Designing a minibinder against a DUF4274 domain-containing protein

An acidic surface poses a chemical problem: its carboxylates are well solvated, and a binder that covers them must replace the water it displaces. This site on a DUF4274 domain-containing protein from Bacteroidales mixes such groups with exposed loop backbone and aromatic side chains, so charge, hydrogen bonding and shape all need attention. The structures and binding effects described here are computed, and would need to be confirmed by experiment.

Target sequence: MYENLSEKRKQELDTLREWAVCAGDDYYFSMAQSDFEKSMKGCENEEFFKAYSRQRKIGMEEFANEISRQITSIHNSEELHYLLESYNYDDGNWTIMQCISHSCCDIHTARMVYWLLSPDYYYDSYTDLEHVPDSDINKGTPKVLKFIEEKALSKGFVHSLTSEYEDEEVPSSNEYTGRIPDSLFAGKD

Starting binder sequence: MLKYDFERVRKNSILLPDGTVAYILRVDYWDGDEYKKKTIILEIPPEEYEEFKRKLRPNKSAIEELL

Here is the predicted structure of the unmutated complex.
Amino acid sequence: MYENLSEKRKQELDTLREWAVCAGDDYYFSMAQSDFEKSMKGCENEEFFKAYSRQRKIGMEEFANEISRQITSIHNSEELHYLLESYNYDDGNWTIMQCISHSCCDIHTARMVYWLLSPDYYYDSYTDLEHVPDSDINKGTPKVLKFIEEKALSKGFVHSLTSEYEDEEVPSSNEYTGRIPDSLFAGKD
Amino acid sequence: MLKYDFERVRKNSILLPDGTVAYILRVDYWDGDEYKKKTIILEIPPEEYEEFKRKLRPNKSAIEELL
């Protein structure tokens, strides 16, 4: 896997991922500088201090725009898959949405993201994705799942990656076969 | 013997209908020469969620302590 990614490029993508999880998070934005620095003291992820400092300096919207430009400049399915493979799916879905809407997003990447967002928990608990109540905790996840389902049905994902990229969290079937688009299950190209 | 791959921790959270939060951790680890995966699901009261999330978000040592 990742035969076309240099170690330097992997490091660049790792940094982008850590900055991207900060996009849309306003928790630190309005803090007094001393409170922000105190909150960041002892932070083990040095990129968070840099990213939130940038966000505080240029504003929420411009920071998100900088991240969006970096993501849209990616023209390789392998890079998008690398970016999302270790993404923190608990940090909100704005960056995820930028990646899955990207024209080079591969079906293996879409499957990975879909199943890591736990559609089965939503289908177990609610009539359908449209009936999930809004919540900061769910972070708009049902809308992302629905987008992936619709893009899969319209055959909008590319098929540039090999089966080596099939994530282990992607089932070949489950009790929601027939409700979830077939192409989102493993090996259903 | 277990060595966790903290570069492959994948987290997600779901608010369940009963009002609890399912906090889902997917971790990779080495058991000797075997590369394995496990899923840990914690039930968190919704009022504790933000503090819990912030504790884990920037700190690999906090994730390690949970494991």

In the 67-residue starting binder, the first strand runs along the target loop from S86 to D90, while the first helix and the residues after it reach target D25, E44 and F48. Each step alters the best design so far, called the parent, which is replaced only when a variant is predicted to bind better.

The first step, S13T, is predicted to be unfavorable for binding. In the first strand, binder S13 hydrogen-bonds to target D90 through both side chain and backbone. Threonine keeps only the side-chain bond, and the backbone pairing of binder K11 with target Y89 also goes. The added methyl group may disturb how the strand lies against the loop.

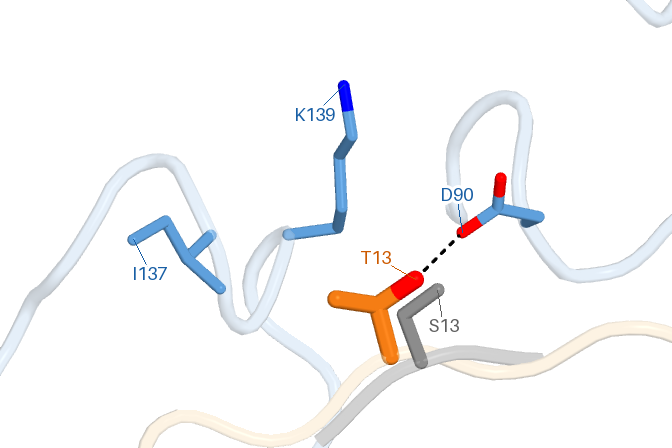
S13T is shown with the old side chain in gray, the new one in orange, and target D90, I137 and K139 in blue. These views use one predicted model apiece and draw its polar contacts as dashes; some don't hold up in repeat predictions, and the text doesn't count them.

Here I41F is examined, and predicted binding is diminished. Binder I41, in the third strand, only grazes target Y121, and phenylalanine finds no lasting contact. Binder R10 loses its salt bridge to target E168, and binder R26 leaves target L116, suggesting that the larger ring displaces its neighbors.

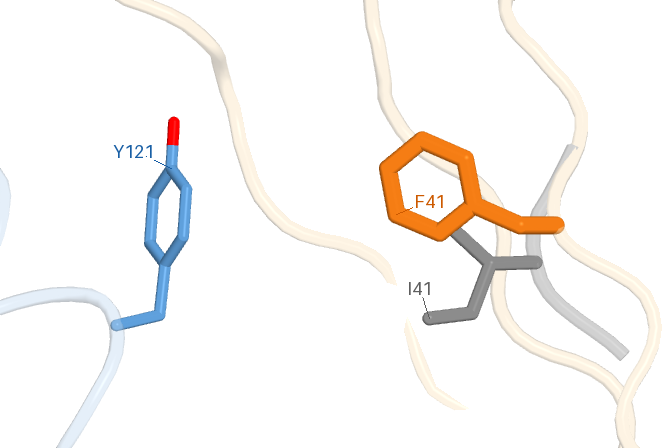
I41F is shown with target Y121.

Modelling places the combination of N12F, Y49W and N59S far below the parent. In the parent, binder N12 rests against target Y89, binder Y49 hydrogen-bonds to target D90 and K139, and binder N59 bonds to the backbone of target E44. The variant cannot be placed reliably on the target, so neither a particular contact nor a single change can be blamed.

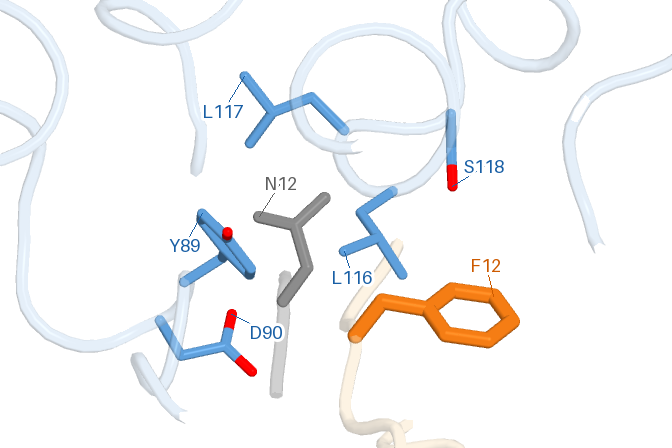
N12F is shown with target Y89, D90, L116, L117 and S118.

The variant carrying L15T, T20K and Y49K is expected to bind less strongly than the parent. Binder position 15 loses its backbone hydrogen bonds to target Y126 and N138, while position 20 stays out of contact. In the first helix, lysine 49 replaces tyrosine's hydrogen bonds with a salt bridge to target D90. That charge pair apparently fails to offset the losses, though the changes are not separated here.

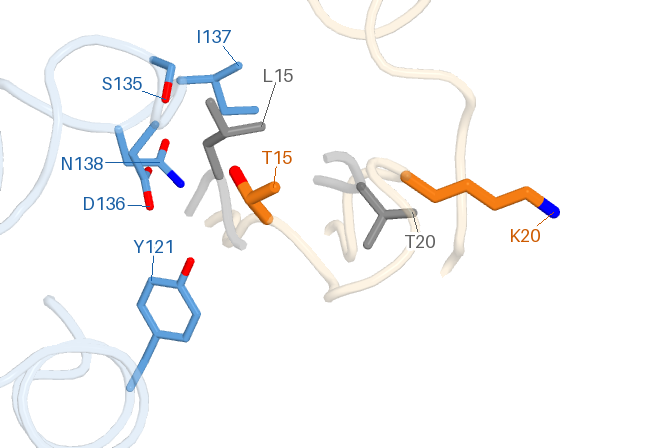
L15T and T20K are shown with target Y121, D136, I137 and N138.

N12V is computed to be unfavorable for binding. Asparagine sits against target Y89, whereas valine only brushes that ring and its surroundings. Along the same strand, binder R8 and R10 lose salt bridges to the target's D167 and E168 patch. A branched, nonpolar side chain may seat this stretch poorly.

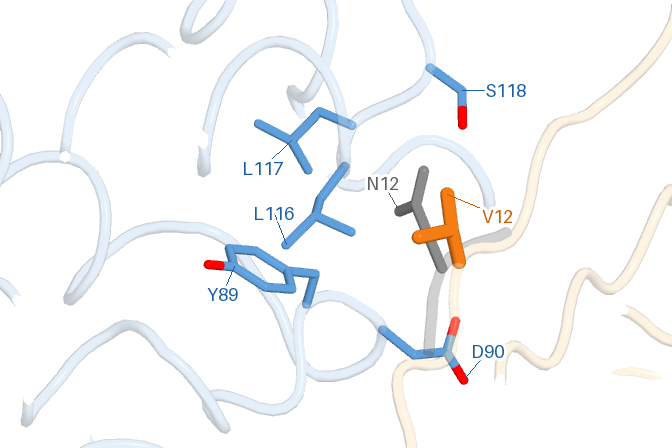
N12V is shown with target Y89, D90, L116, L117 and S118.

The next step examines L16M, which leaves predicted binding essentially unaffected. At the end of the first strand, leucine skims target S125 and Y126, while the more flexible methionine reaches target Y121. Binder E7 loses its backbone bond to target S86, so gain and loss may cancel.

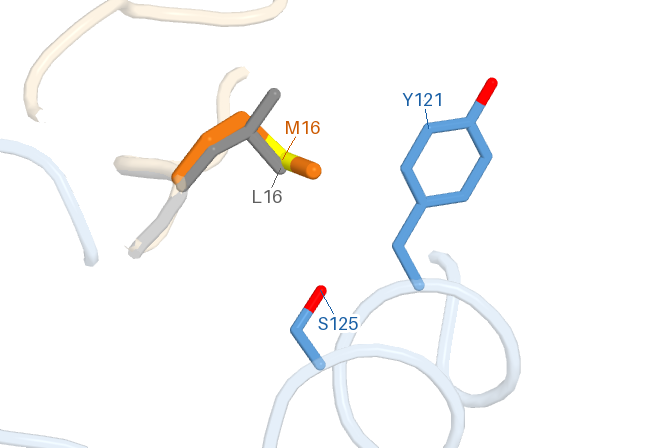
L16M is shown with target Y121 and S125.

Prediction puts R26K about level with the parent. From the second strand, either side chain lies against target L116 and forms a salt bridge with target E169. Both offer a hydrocarbon stem with a positive tip, which probably makes them interchangeable here.

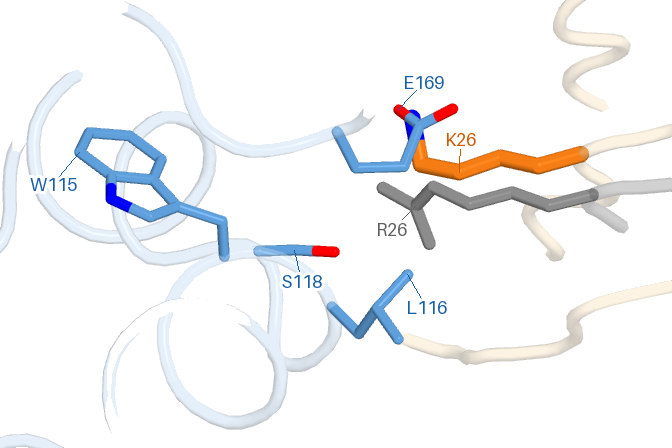
R26K is shown with target W115, L116, S118 and E169.

The R57H variant is predicted to bind about as strongly as the parent. Binder R57, in the first helix, forms salt bridges with target D25 and D91 and a hydrogen bond with target Y52. Histidine gives these up but stays against target F48 and D91, and hydrogen-bonds to the latter. Filling this space with a polar group may matter more than a full charge.

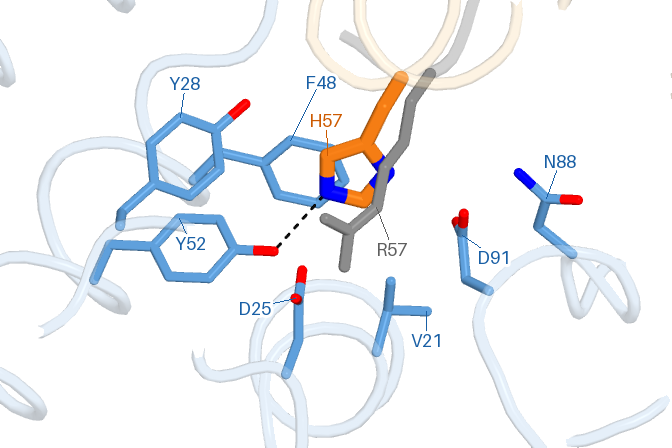
R57H is shown with target D25, F48, Y52 and D91.

V21A, in the binder's second strand, is unfavorable for predicted binding. Valine touches target I137, which alanine is too short to reach. Binder Y49 also loses contact with that isoleucine, and binder S13 loses a hydrogen bond to target D90, so the valine may support a small nonpolar cluster.

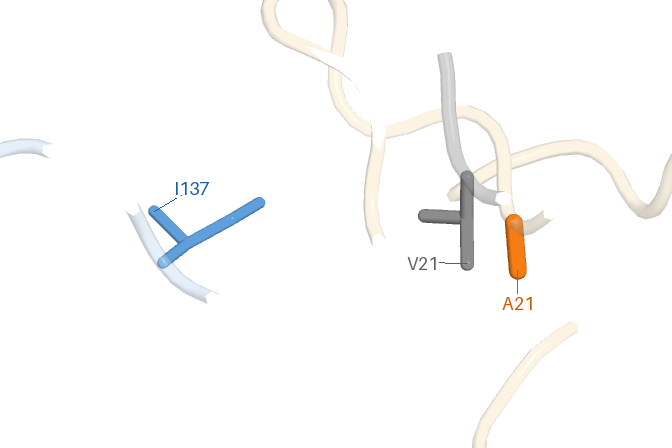
Binder V21A is shown with target I137.

Here L2S is examined, and predicted binding is enhanced. Neither residue makes a lasting target contact from this loop near the binder's N terminus. The differences lie in the first strand: the backbone bond to target S86 passes from binder E7 to V9, binder R8 settles against that serine, and binder R10 bonds to the backbone of target E85. The effect appears indirect, and the contacts do not reveal its cause. L2S is carried forward.

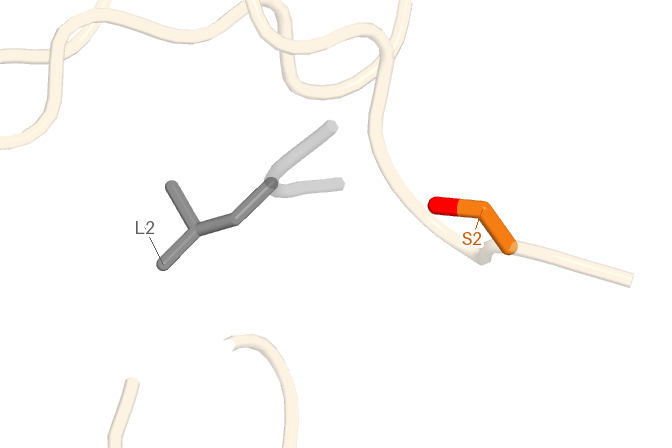
L2S is shown with the old binder laid onto the new pose and no target residue near enough to draw.

Modelling places L15T, now made alone, above the parent. Threonine preserves leucine's contact with target I137 and its backbone bond to target N138, while binder V21 slips away from target I137 and binder S13 loses a hydrogen bond to target D90. The contacts do not explain the gain. The earlier setback involving L15T may have come from T20K or Y49K, or from the different parent. L15T joins L2S in the parent.

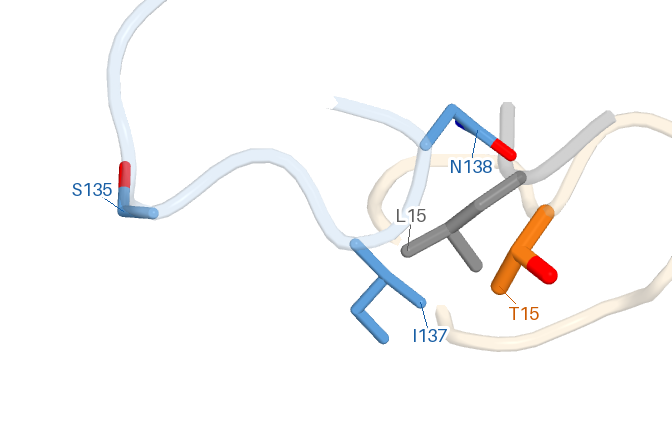
L15T is shown with target S135, I137 and N138.

The N59Q variant is expected to bind less strongly than the parent. In the loop between the binder's helices, asparagine hydrogen-bonds to the backbone of target E44. Glutamine still touches that residue but loses the bond, probably because its extra methylene carries the amide out of position.

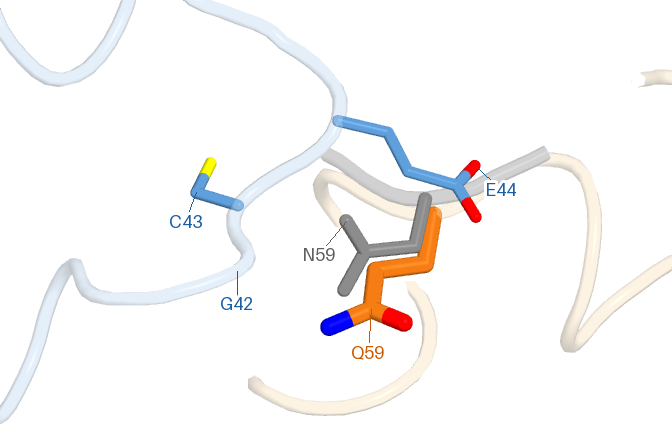
N59Q is shown with target G42, C43 and E44.

Together, R26K, P46L and P58L are predicted to be roughly neutral for binding. Binder K26 keeps arginine's contacts, and binder L46 only grazes target I137. At the end of the first helix, leucine 58 adds target M40 to proline's contacts with C43 and F48, and its backbone bond moves from target N45 to E44. Binder R54 loses its salt bridge to target D25, so the helix seems to trade contacts without net benefit. The parent stays.

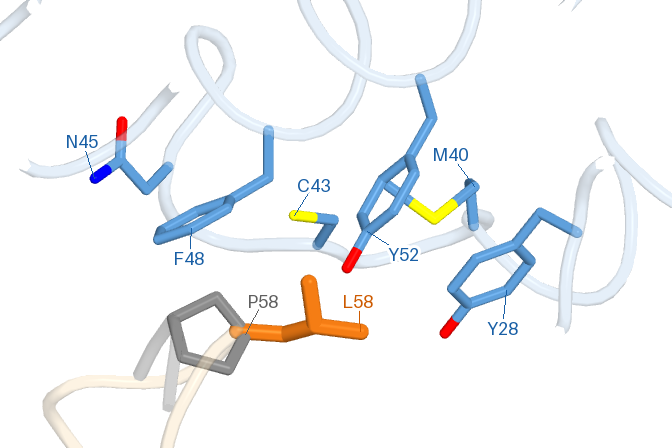
P58L is shown with target M40, C43, N45 and F48.

This step examines R26M, and computed binding is largely unaffected. Methionine still lies against target L116 and E169 but cannot form the salt bridge. Taken with the lysine result, this suggests that binder position 26 contributes more through its long stem than through its charge.

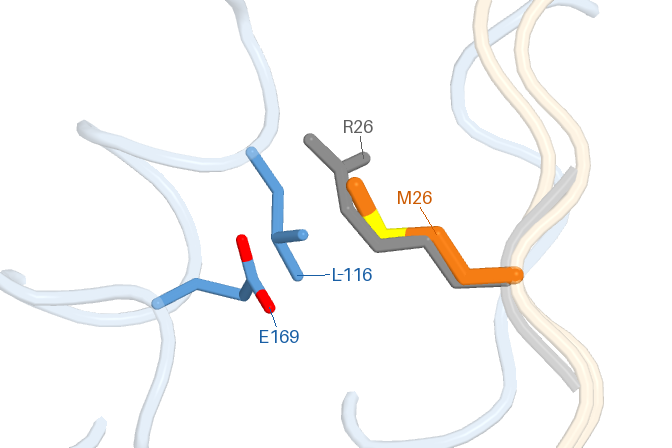
R26M is shown with target L116 and E169.

Prediction puts E50D about level with the parent. Binder E50, in the first helix, leans on target Y27, which the shorter aspartate scarcely reaches. That contact appears to contribute little.

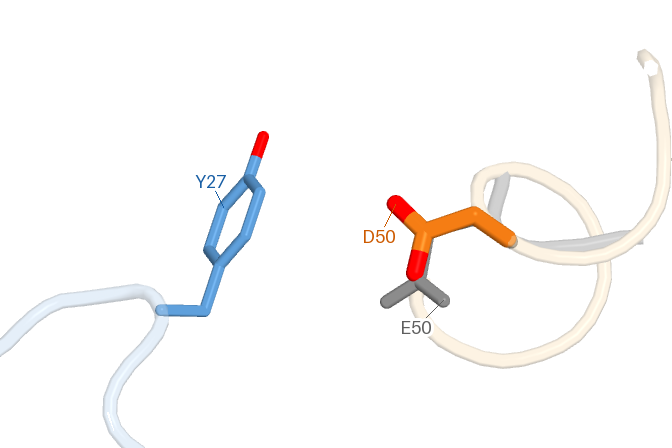
E50D is shown with target Y27.

The variant with A22R, R26K and P58H is predicted to bind more strongly than the parent. Binder R22, in the second strand, just reaches target Y121, where alanine had no contact, and binder K26 retains the contacts with target L116 and E169. Histidine 58 keeps proline's contacts with target C43, N45 and F48 and adds target Y28. Nearby, binder K53 gains a bond to the backbone of target D90, while binder R54 loses its salt bridge to target D25.

A flat, polar ring may suit this aromatic patch, and R26K alone was neutral earlier, but no variant isolates P58H or A22R. The K53 bond also appeared in the neutral P58L combination, so it is unlikely to be the whole explanation. All three changes are carried forward.

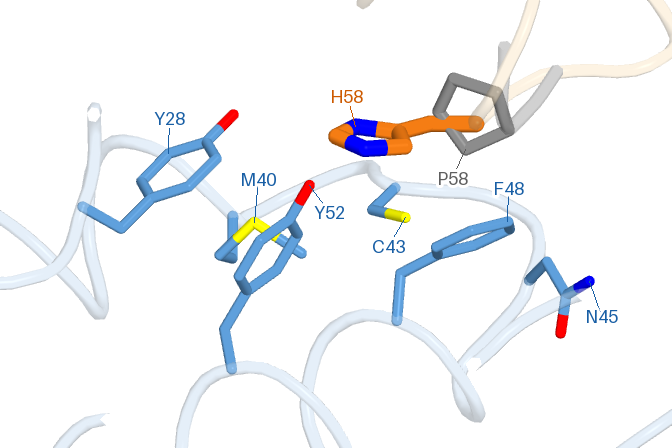
P58H is shown with target Y28, C43, N45 and F48.

R8L is computed to be unfavorable for binding. Leucine keeps the first strand's contact with target E85 and S86 but cannot replace arginine's salt bridges to target E85, D167 and E168. Binder K11 also loses its backbone pairing with target Y87. Among these clustered carboxylates, positive charge seems to matter in a way that it does not at binder position 26.

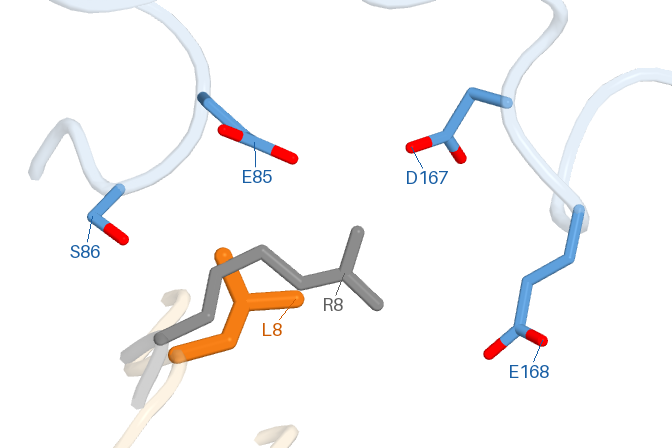
R8L is shown with target E85, S86, D167 and E168.

Here N12R, K53A and R54E are examined together, and predicted binding is greatly diminished. Binder N12 touches target Y89 and bonds to the backbone of target L116, whereas arginine bonds to target S118 and E169 instead. Its binder neighbor K11 loses hydrogen bonds to target Y87 and N88. In the first helix, alanine 53 gives up lysine's bond to target D90 and salt bridge to target D91, and glutamate 54 swaps arginine's packing against target Y27 and Y28 for a hydrogen bond to Y28. A disturbed strand and a more negative helix facing an acidic surface could both contribute, but their shares cannot be separated.

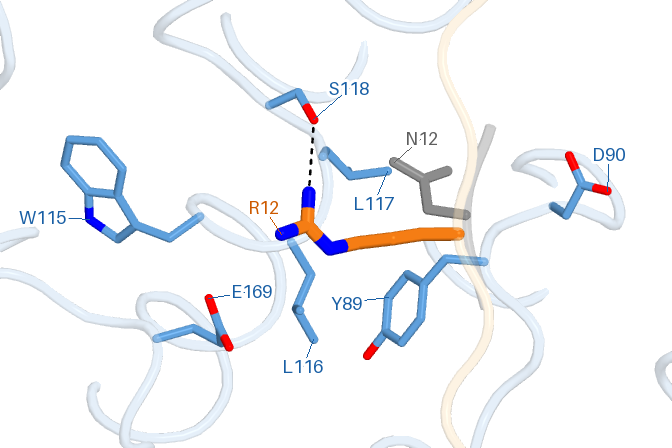
N12R is shown with target Y89, L116, S118 and E169.

The best design overall carries L2S, L15T, A22R, R26K and P58H. It is predicted to bind far better than the starting design, and its interface is modelled with confidence.

Final binder sequence: MSKYDFERVRKNSITLPDGTVRYILKVDYWDGDEYKKKTIILEIPPEEYEEFKRKLRHNKSAIEELL

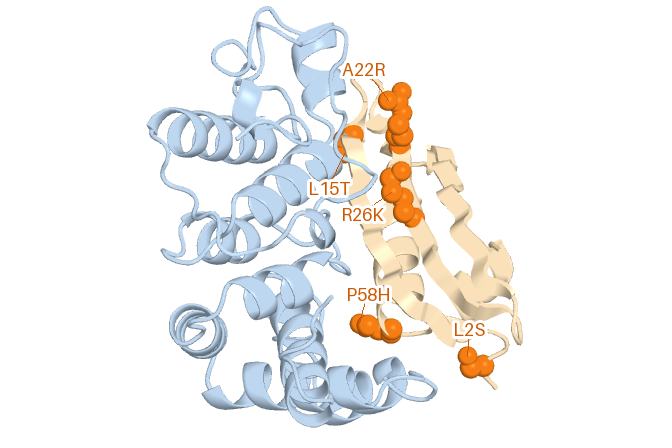
The whole final complex is shown with the target in pale blue, the binder in pale orange, and side chains that differ from the start as orange spheres.

The predictions favor a binder whose first strand, from position 8 to 15, lies closely along the target, with backbone bonds to target S86, Y87, Y89 and N138. Binder R8 and R10 supply positive charge to the target's D167 and E168 patch, although only R8 was tested directly. Small polar residues are preferred in the middle of the strand, asparagine at 12 and serine at 13, and threonine serves at 15 beside target I137 when serine occupies binder position 2.

On the helical side, the favored design presents binder Y49, K53 and R57 to target D90 and D91, histidine 58 to target Y28 and F48, and the short amide of asparagine 59 to the backbone of target E44. There is latitude at binder position 26, which accepts long side chains with or without charge, at 50, which accepts aspartate, and at 57, which accepts histidine.

In the binder, the predictions argue against removing the charge at 8, adding beta branching at 12 or 13, shrinking valine 21, placing a bulky ring at 41 or lengthening the side chain at 59. Large residues at 12 and loss of positive charge at 53 and 54 also deserve caution, though that evidence comes only from combined changes.